The target is a DUF4160 domain-containing protein from Desulfovibrionaceae, possibly just one domain of it: MLVSGEKLISPTIHRINKIKISLNANDHNSPHIHVVSPDFIVLINIRTCEVFKGQARAAQLNDVLSWVKENQEWLLEEWEKRGK

The starting binder is an antibody Fv: VH: QVQLTESGPGLVAPSQSLSITCTVSGFSLTKFRIHWVRQPPGKGLEWLVVIYDEGDTDYNSALKSRLSISKDNSKSQVFLKMNSLQTDDTAMYYCARGVTMGYWGQGTTLTVSS VL: DIELTQSPATLSVTPGDSVSLSCRASQSVRGDLHWYQQKSHESPRLLIKYASIRNSGIPSRFSGSGSGTDFTLSINSVETEDFGMYFCQQSKSEPRTFGGGTKLEIK

The site is a helical stretch of the target from Asn71 to Lys81, with the loop residues Arg47, Thr48 and Lys84. VH faces Trp74, Lys81 and the acidic Glu73, Glu77, Glu78 and Glu80, while VL meets Arg47, Thr48 and Gln72. Both chains reach Leu76. Binder residues carry a VH or VL prefix, target residues have none, and numbering is sequential along each chain. Every structure and binding outcome here is computed rather than measured. Each candidate is built on the incumbent, the best design so far, and compared with it.

What is the predicted binding outcome of VH Arg33Lys? A large reduction. The arginine, in CDR-H1, forms salt bridges with Glu77 and Glu80, and also holds Glu77 through packing and a backbone hydrogen bond. With lysine, no reliable binding geometry emerges. The charge is the same, so arginine's reach and broad guanidinium group probably matter in spanning the two carboxylates. The starting design remains the incumbent.

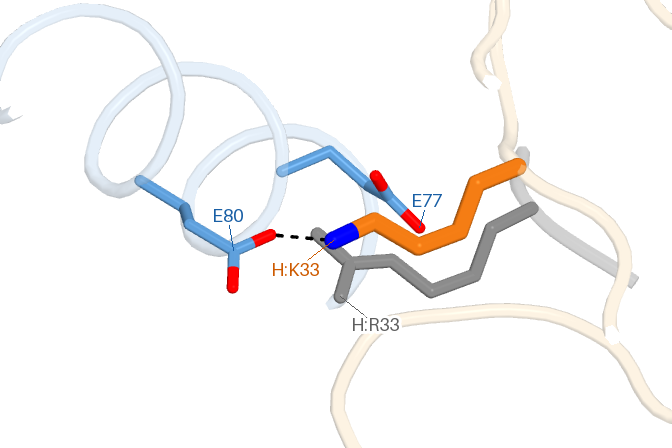
VH Arg33Lys beside Glu77 and Glu80, with the old side chain gray, the new one orange and target residues blue. Dashes in these pictures mark polar contacts in a single prediction; only those that persist from model to model count as bonds in the text.

How does VH Gly98Asn + VL Tyr50Asp affect modelled recognition of the target? Recognition suffers badly, and the pair is dropped. VH Gly98, in CDR-H3, only grazes Glu73 and Glu77, while VL Tyr50, in CDR-L2, rests against Arg47 and Leu76. The candidate's placement is too uncertain to read new contacts. Aspartate would be a poor neighbour for a leucine, but either change could be responsible.

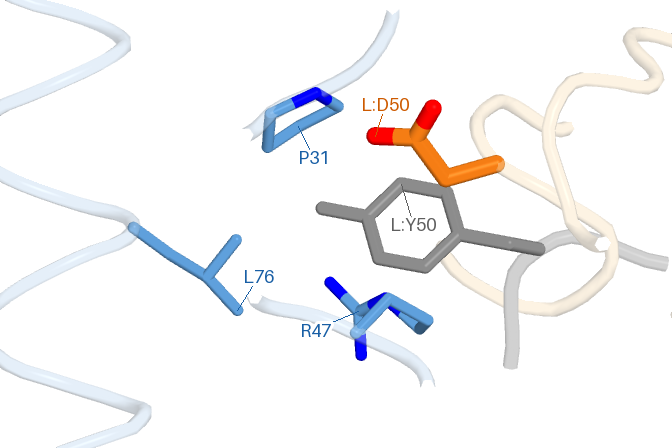
VL Tyr50Asp with the target's Pro31, Arg47 and Leu76.

What is the expected effect of VH Phe32Leu? It is expected to enhance binding, and this candidate becomes the incumbent. Both side chains pack against Glu73 and Trp74 from CDR-H1, so the contacts do not explain the gain. A smaller, more flexible hydrophobic group may simply fit better.

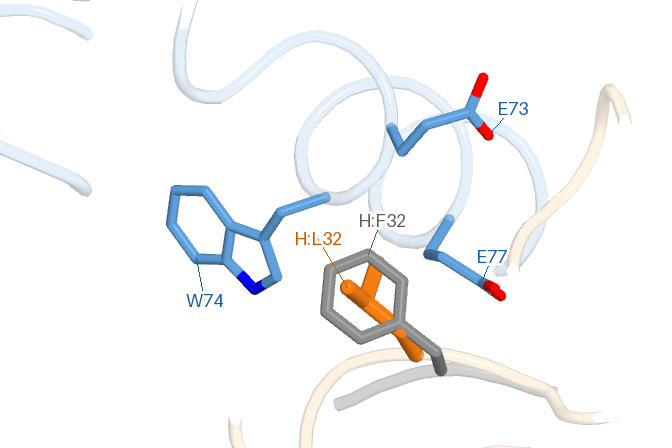
VH Phe32Leu with Glu73, Trp74 and Glu77.

Does VH Arg33His + VH Thr100Asp impair predicted binding? Yes, severely, and neither change is kept. In the incumbent, VH Arg33 bridges Glu77 and Glu80, and VH Thr100 in CDR-H3 packs on Glu73 and hydrogen-bonds to it. The candidate has no dependable pose. Histidine is short and mostly neutral, and aspartate would bring like charge to Glu73, so both are plausible causes.

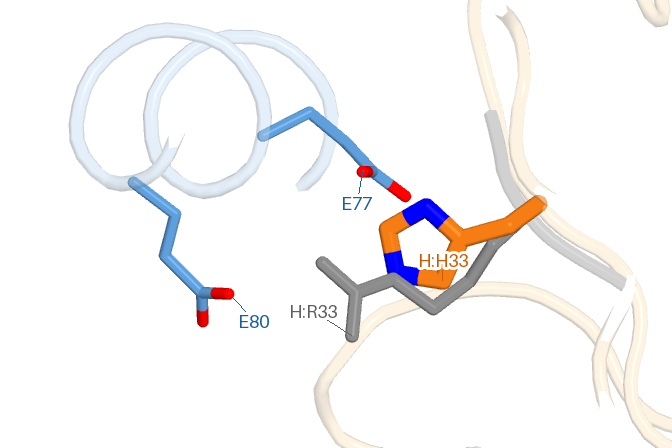
VH Arg33His, laid onto the earlier design's pose, with Glu77 and Glu80.

Is the VH Leu32Pro + VL Tyr50Ser candidate predicted to bind better than the incumbent? No, it is far poorer and is set aside. The original residues cover Glu73 and Trp74 on one side and Arg47 and Leu76 on the other, and the new ones yield no trustworthy complex. Proline may distort its loop and serine offers little packing surface, but we cannot divide the blame.

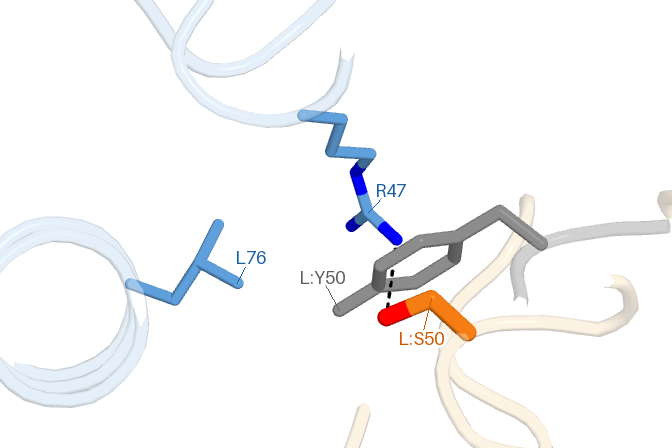
VL Tyr50Ser with Arg47 and Leu76.

Is predicted binding lower or higher after VH Lys31Arg? Higher, and the change carries forward. Lysine at this CDR-H1 position packs on Trp74. Arginine preserves that contact and adds a hydrogen bond to Asn71, although VH Glu54 loses a salt bridge with Lys81. The flat guanidinium group plausibly suits both an aromatic ring and a nearby amide.

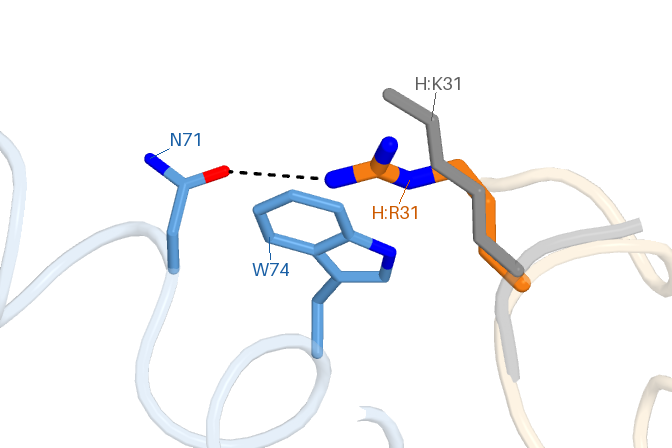
VH Lys31Arg with Asn71 and Trp74.

What outcome is computed for VH Arg31Ala? A large reduction, so arginine stays. Alanine gives up the Asn71 bond and scarcely reaches Trp74 or Glu77. VH Val99 and VH Thr100 also lose their hydrogen bonds to Glu73, while VH Arg97 gains a salt bridge with it. A long side chain against Trp74 may help seat the neighbouring loop too.

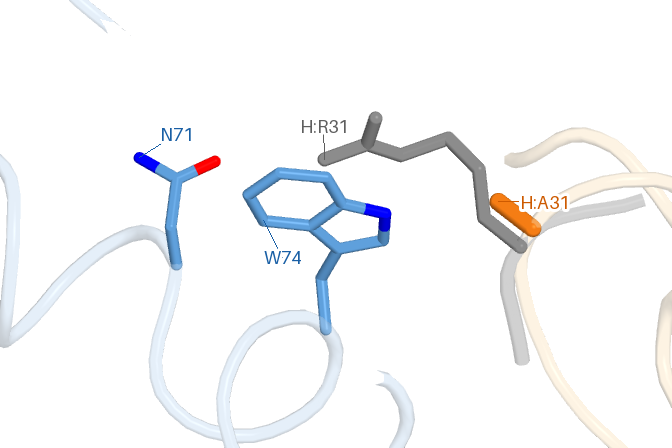
VH Arg31Ala with Asn71 and Trp74.

What does VL Ile53Phe do to modelled recognition? Recognition suffers, and the incumbent stands. Isoleucine, in CDR-L2, lies against Arg47 and Thr48, whereas phenylalanine touches only Thr48. The rigid ring may be too bulky to settle against this target loop.

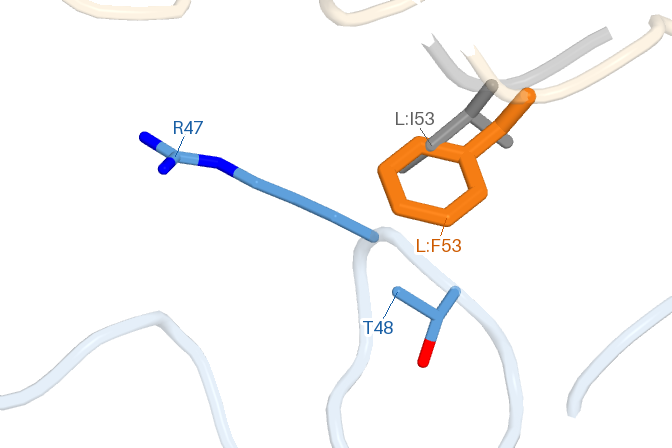
VL Ile53Phe with Arg47 and Thr48.

What should we expect of VH Asp53Glu? It is expected to diminish binding and is not kept. The aspartate, in CDR-H2, pairs with Lys81 while sitting close to the like charges of Glu77 and Glu78. Glutamate does the same and adds packing on Lys81, so the contacts offer no clear reason. Perhaps a longer acid is harder to position among those repelling neighbours.

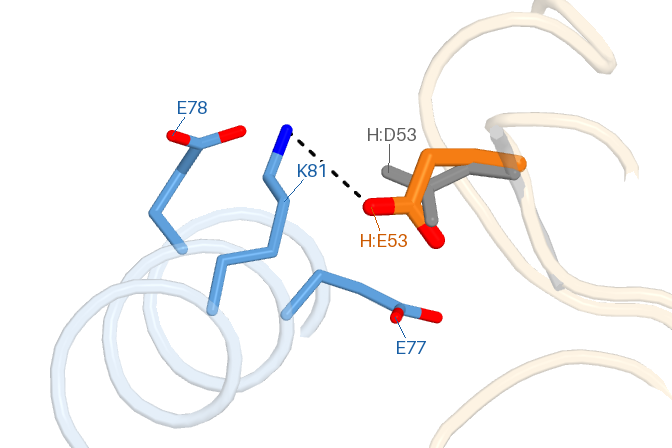
VH Asp53Glu with Glu77, Glu78 and Lys81.

Does VH Arg31Tyr + VH Asp53Ile weaken binding in the model? Yes, and the incumbent is retained. Tyrosine still packs on Trp74 but makes no bond to Asn71. Isoleucine removes the repulsion from Glu77 and Glu78 along with the salt bridge to Lys81, leaving only faint contact, and VH Glu54 pairs with Lys81 instead. Either lost polar interaction could contribute.

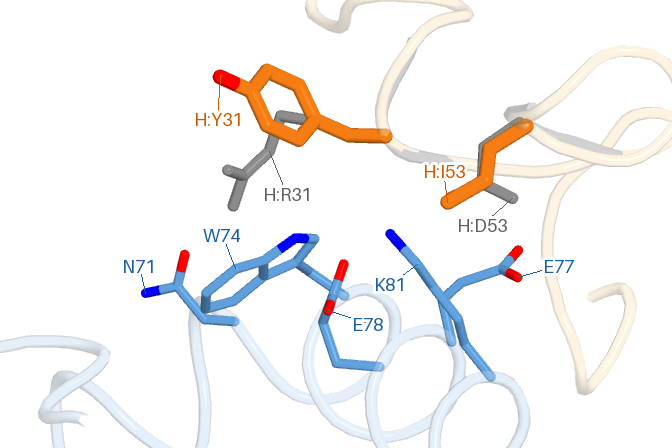
VH Arg31Tyr + VH Asp53Ile with Asn71, Trp74, Glu77, Glu78 and Lys81.

Is the VH Thr100Arg candidate a better predicted binder than the incumbent? No, it is far poorer, so threonine remains. Threonine packs on Glu73 and hydrogen-bonds to it, including through the backbone. Arginine trades this for a salt bridge with Glu73, a hydrogen bond to Gln72 and packing on Gln72 and Leu76, while VH Glu54 gains a bridge to Lys81. These attractive contacts do not explain the fall, though a compact residue may hold Glu73 in a way that a long one cannot.

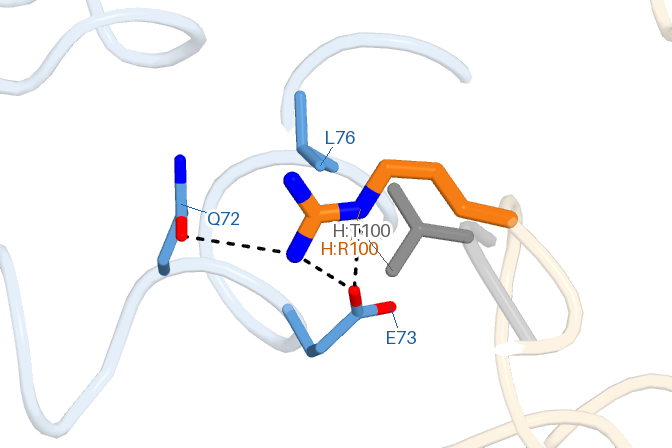
VH Thr100Arg with Gln72, Glu73 and Leu76.

Is computed binding lower or higher after VL Tyr50Phe + VL Ile53Val? Higher, and both changes enter the incumbent. Phenylalanine keeps tyrosine's packing on Arg47 and Leu76. Valine keeps Thr48 but leaves Arg47, and VH Val99 stops packing on Glu77. Slightly smaller hydrophobic groups may fit more comfortably, but neither change can be credited alone. Notice that valine and phenylalanine at VL 53 both lose Arg47, so that contact by itself is a poor guide to the outcome.

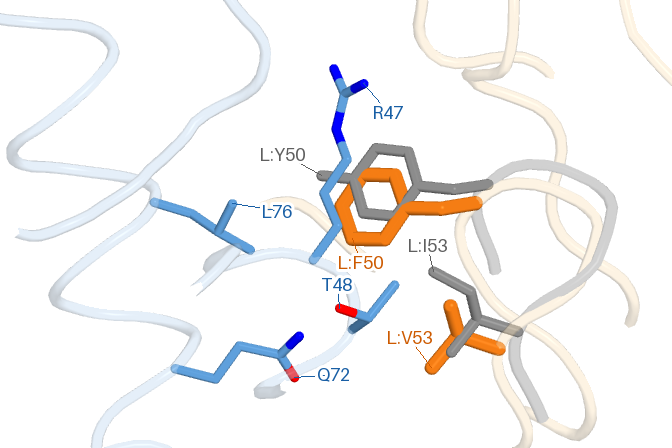
VL Tyr50Phe + VL Ile53Val with Arg47, Thr48, Gln72 and Leu76.

What is the predicted outcome of VH Gly98Ala? No meaningful shift, and glycine is retained. Alanine turns a glancing contact with Glu73 into packing, and VH Arg97 gains a salt bridge there, but VH Val99 and VH Thr100 lose their backbone hydrogen bonds to it. VH Glu54 also switches from Lys84 to Lys81. The gains and losses appear to cancel.

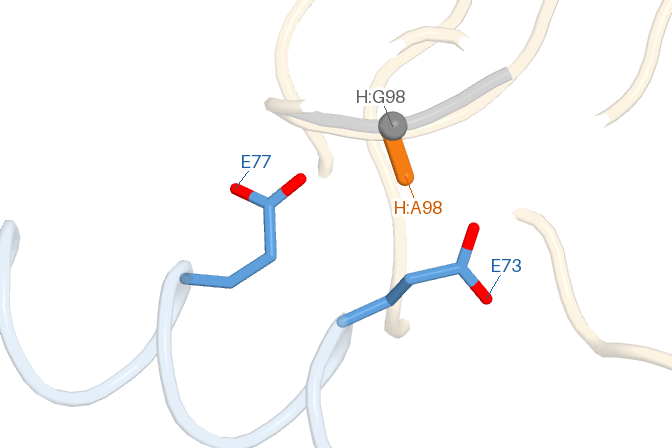
VH Gly98Ala with Glu73 and Glu77.

How does modelled recognition respond to VH Leu32Asp? It suffers greatly, and leucine stays. Leucine packs on Glu73 and Trp74, which aspartate hardly touches, and VH Glu54 loses its bridge to Lys84. Removing hydrophobic cover from the tryptophan while adding negative charge near a glutamate is the likely cost.

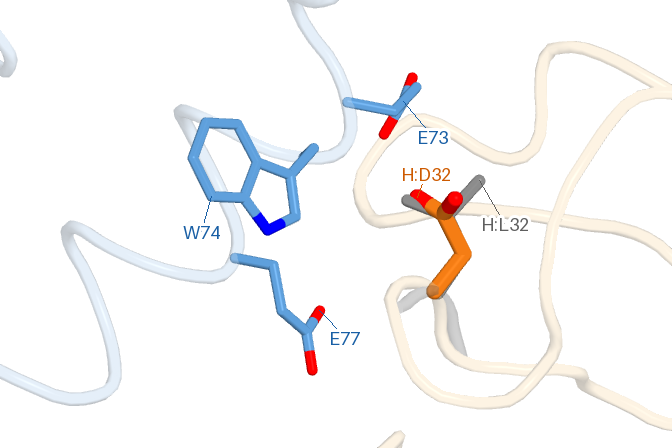
VH Leu32Asp with Glu73, Trp74 and Glu77.

What effect is expected from VL Asp32Asn + VL Lys49Asn? Binding is expected to diminish sharply, and the pair is dropped. At VL 32, in CDR-L1, the salt bridge with Arg47 becomes a neutral hydrogen bond. At the framework position VL 49, the shorter asparagine loses lysine's hydrogen bond to Gln72. Elsewhere, VH Val99 regains Glu77, VL Val53 packs on Arg47, and VH Glu54 moves from Lys84 to Lys81. These adjustments seem not to compensate, though we cannot tell which change costs more.

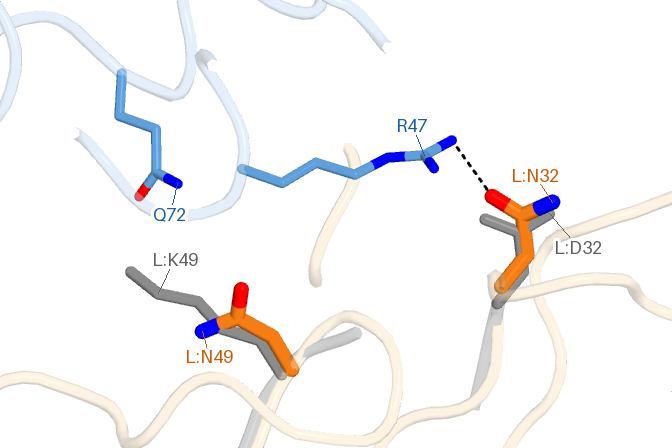
VL Asp32Asn + VL Lys49Asn with Arg47 and Gln72.

The best design overall carries VH Lys31Arg + VH Phe32Leu + VL Tyr50Phe + VL Ile53Val and is predicted, with a confidently modelled interface, to bind far better than the start: VH: QVQLTESGPGLVAPSQSLSITCTVSGFSLTRLRIHWVRQPPGKGLEWLVVIYDEGDTDYNSALKSRLSISKDNSKSQVFLKMNSLQTDDTAMYYCARGVTMGYWGQGTTLTVSS VL: DIELTQSPATLSVTPGDSVSLSCRASQSVRGDLHWYQQKSHESPRLLIKFASVRNSGIPSRFSGSGSGTDFTLSINSVETEDFGMYFCQQSKSEPRTFGGGTKLEIK

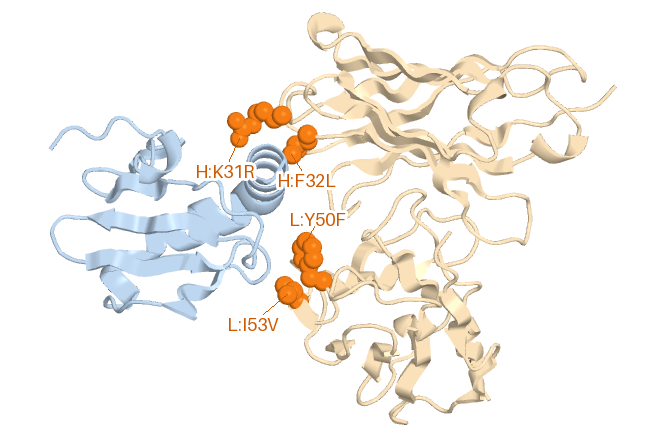
The whole final complex, with the target pale blue, the binder pale orange and side chains that differ from the start as orange spheres.

So what does this target want from a binder? Along the helix, the predictions favor arginine at VH 33 to span Glu77 and Glu80, and compact threonine at VH 100 to hold Glu73 alongside VH Val99. Around Trp74 they favor leucine at VH 32 and arginine at VH 31, whose packing persists in the final model although its Asn71 bond does not. Aspartate is preferred at VH 53, opposite Lys81, and VH 98 tolerates glycine or alanine.

On the VL side, the predictions favor phenylalanine at 50 over Arg47 and Leu76 together with valine at 53 against Thr48. They also support keeping VL Asp32 for Arg47 and VL Lys49 for Gln72, though these were only changed as a pair.

The changes to avoid, by the same predictions, are lysine at VH 33, alanine at VH 31, an acid at VH 32, and longer or bulkier residues at VH 53, VH 100 and VL 53. Small polar residues at VL 50 are suspect but were never tried alone. Throughout, side-chain size and shape appear to matter as much as matching charge.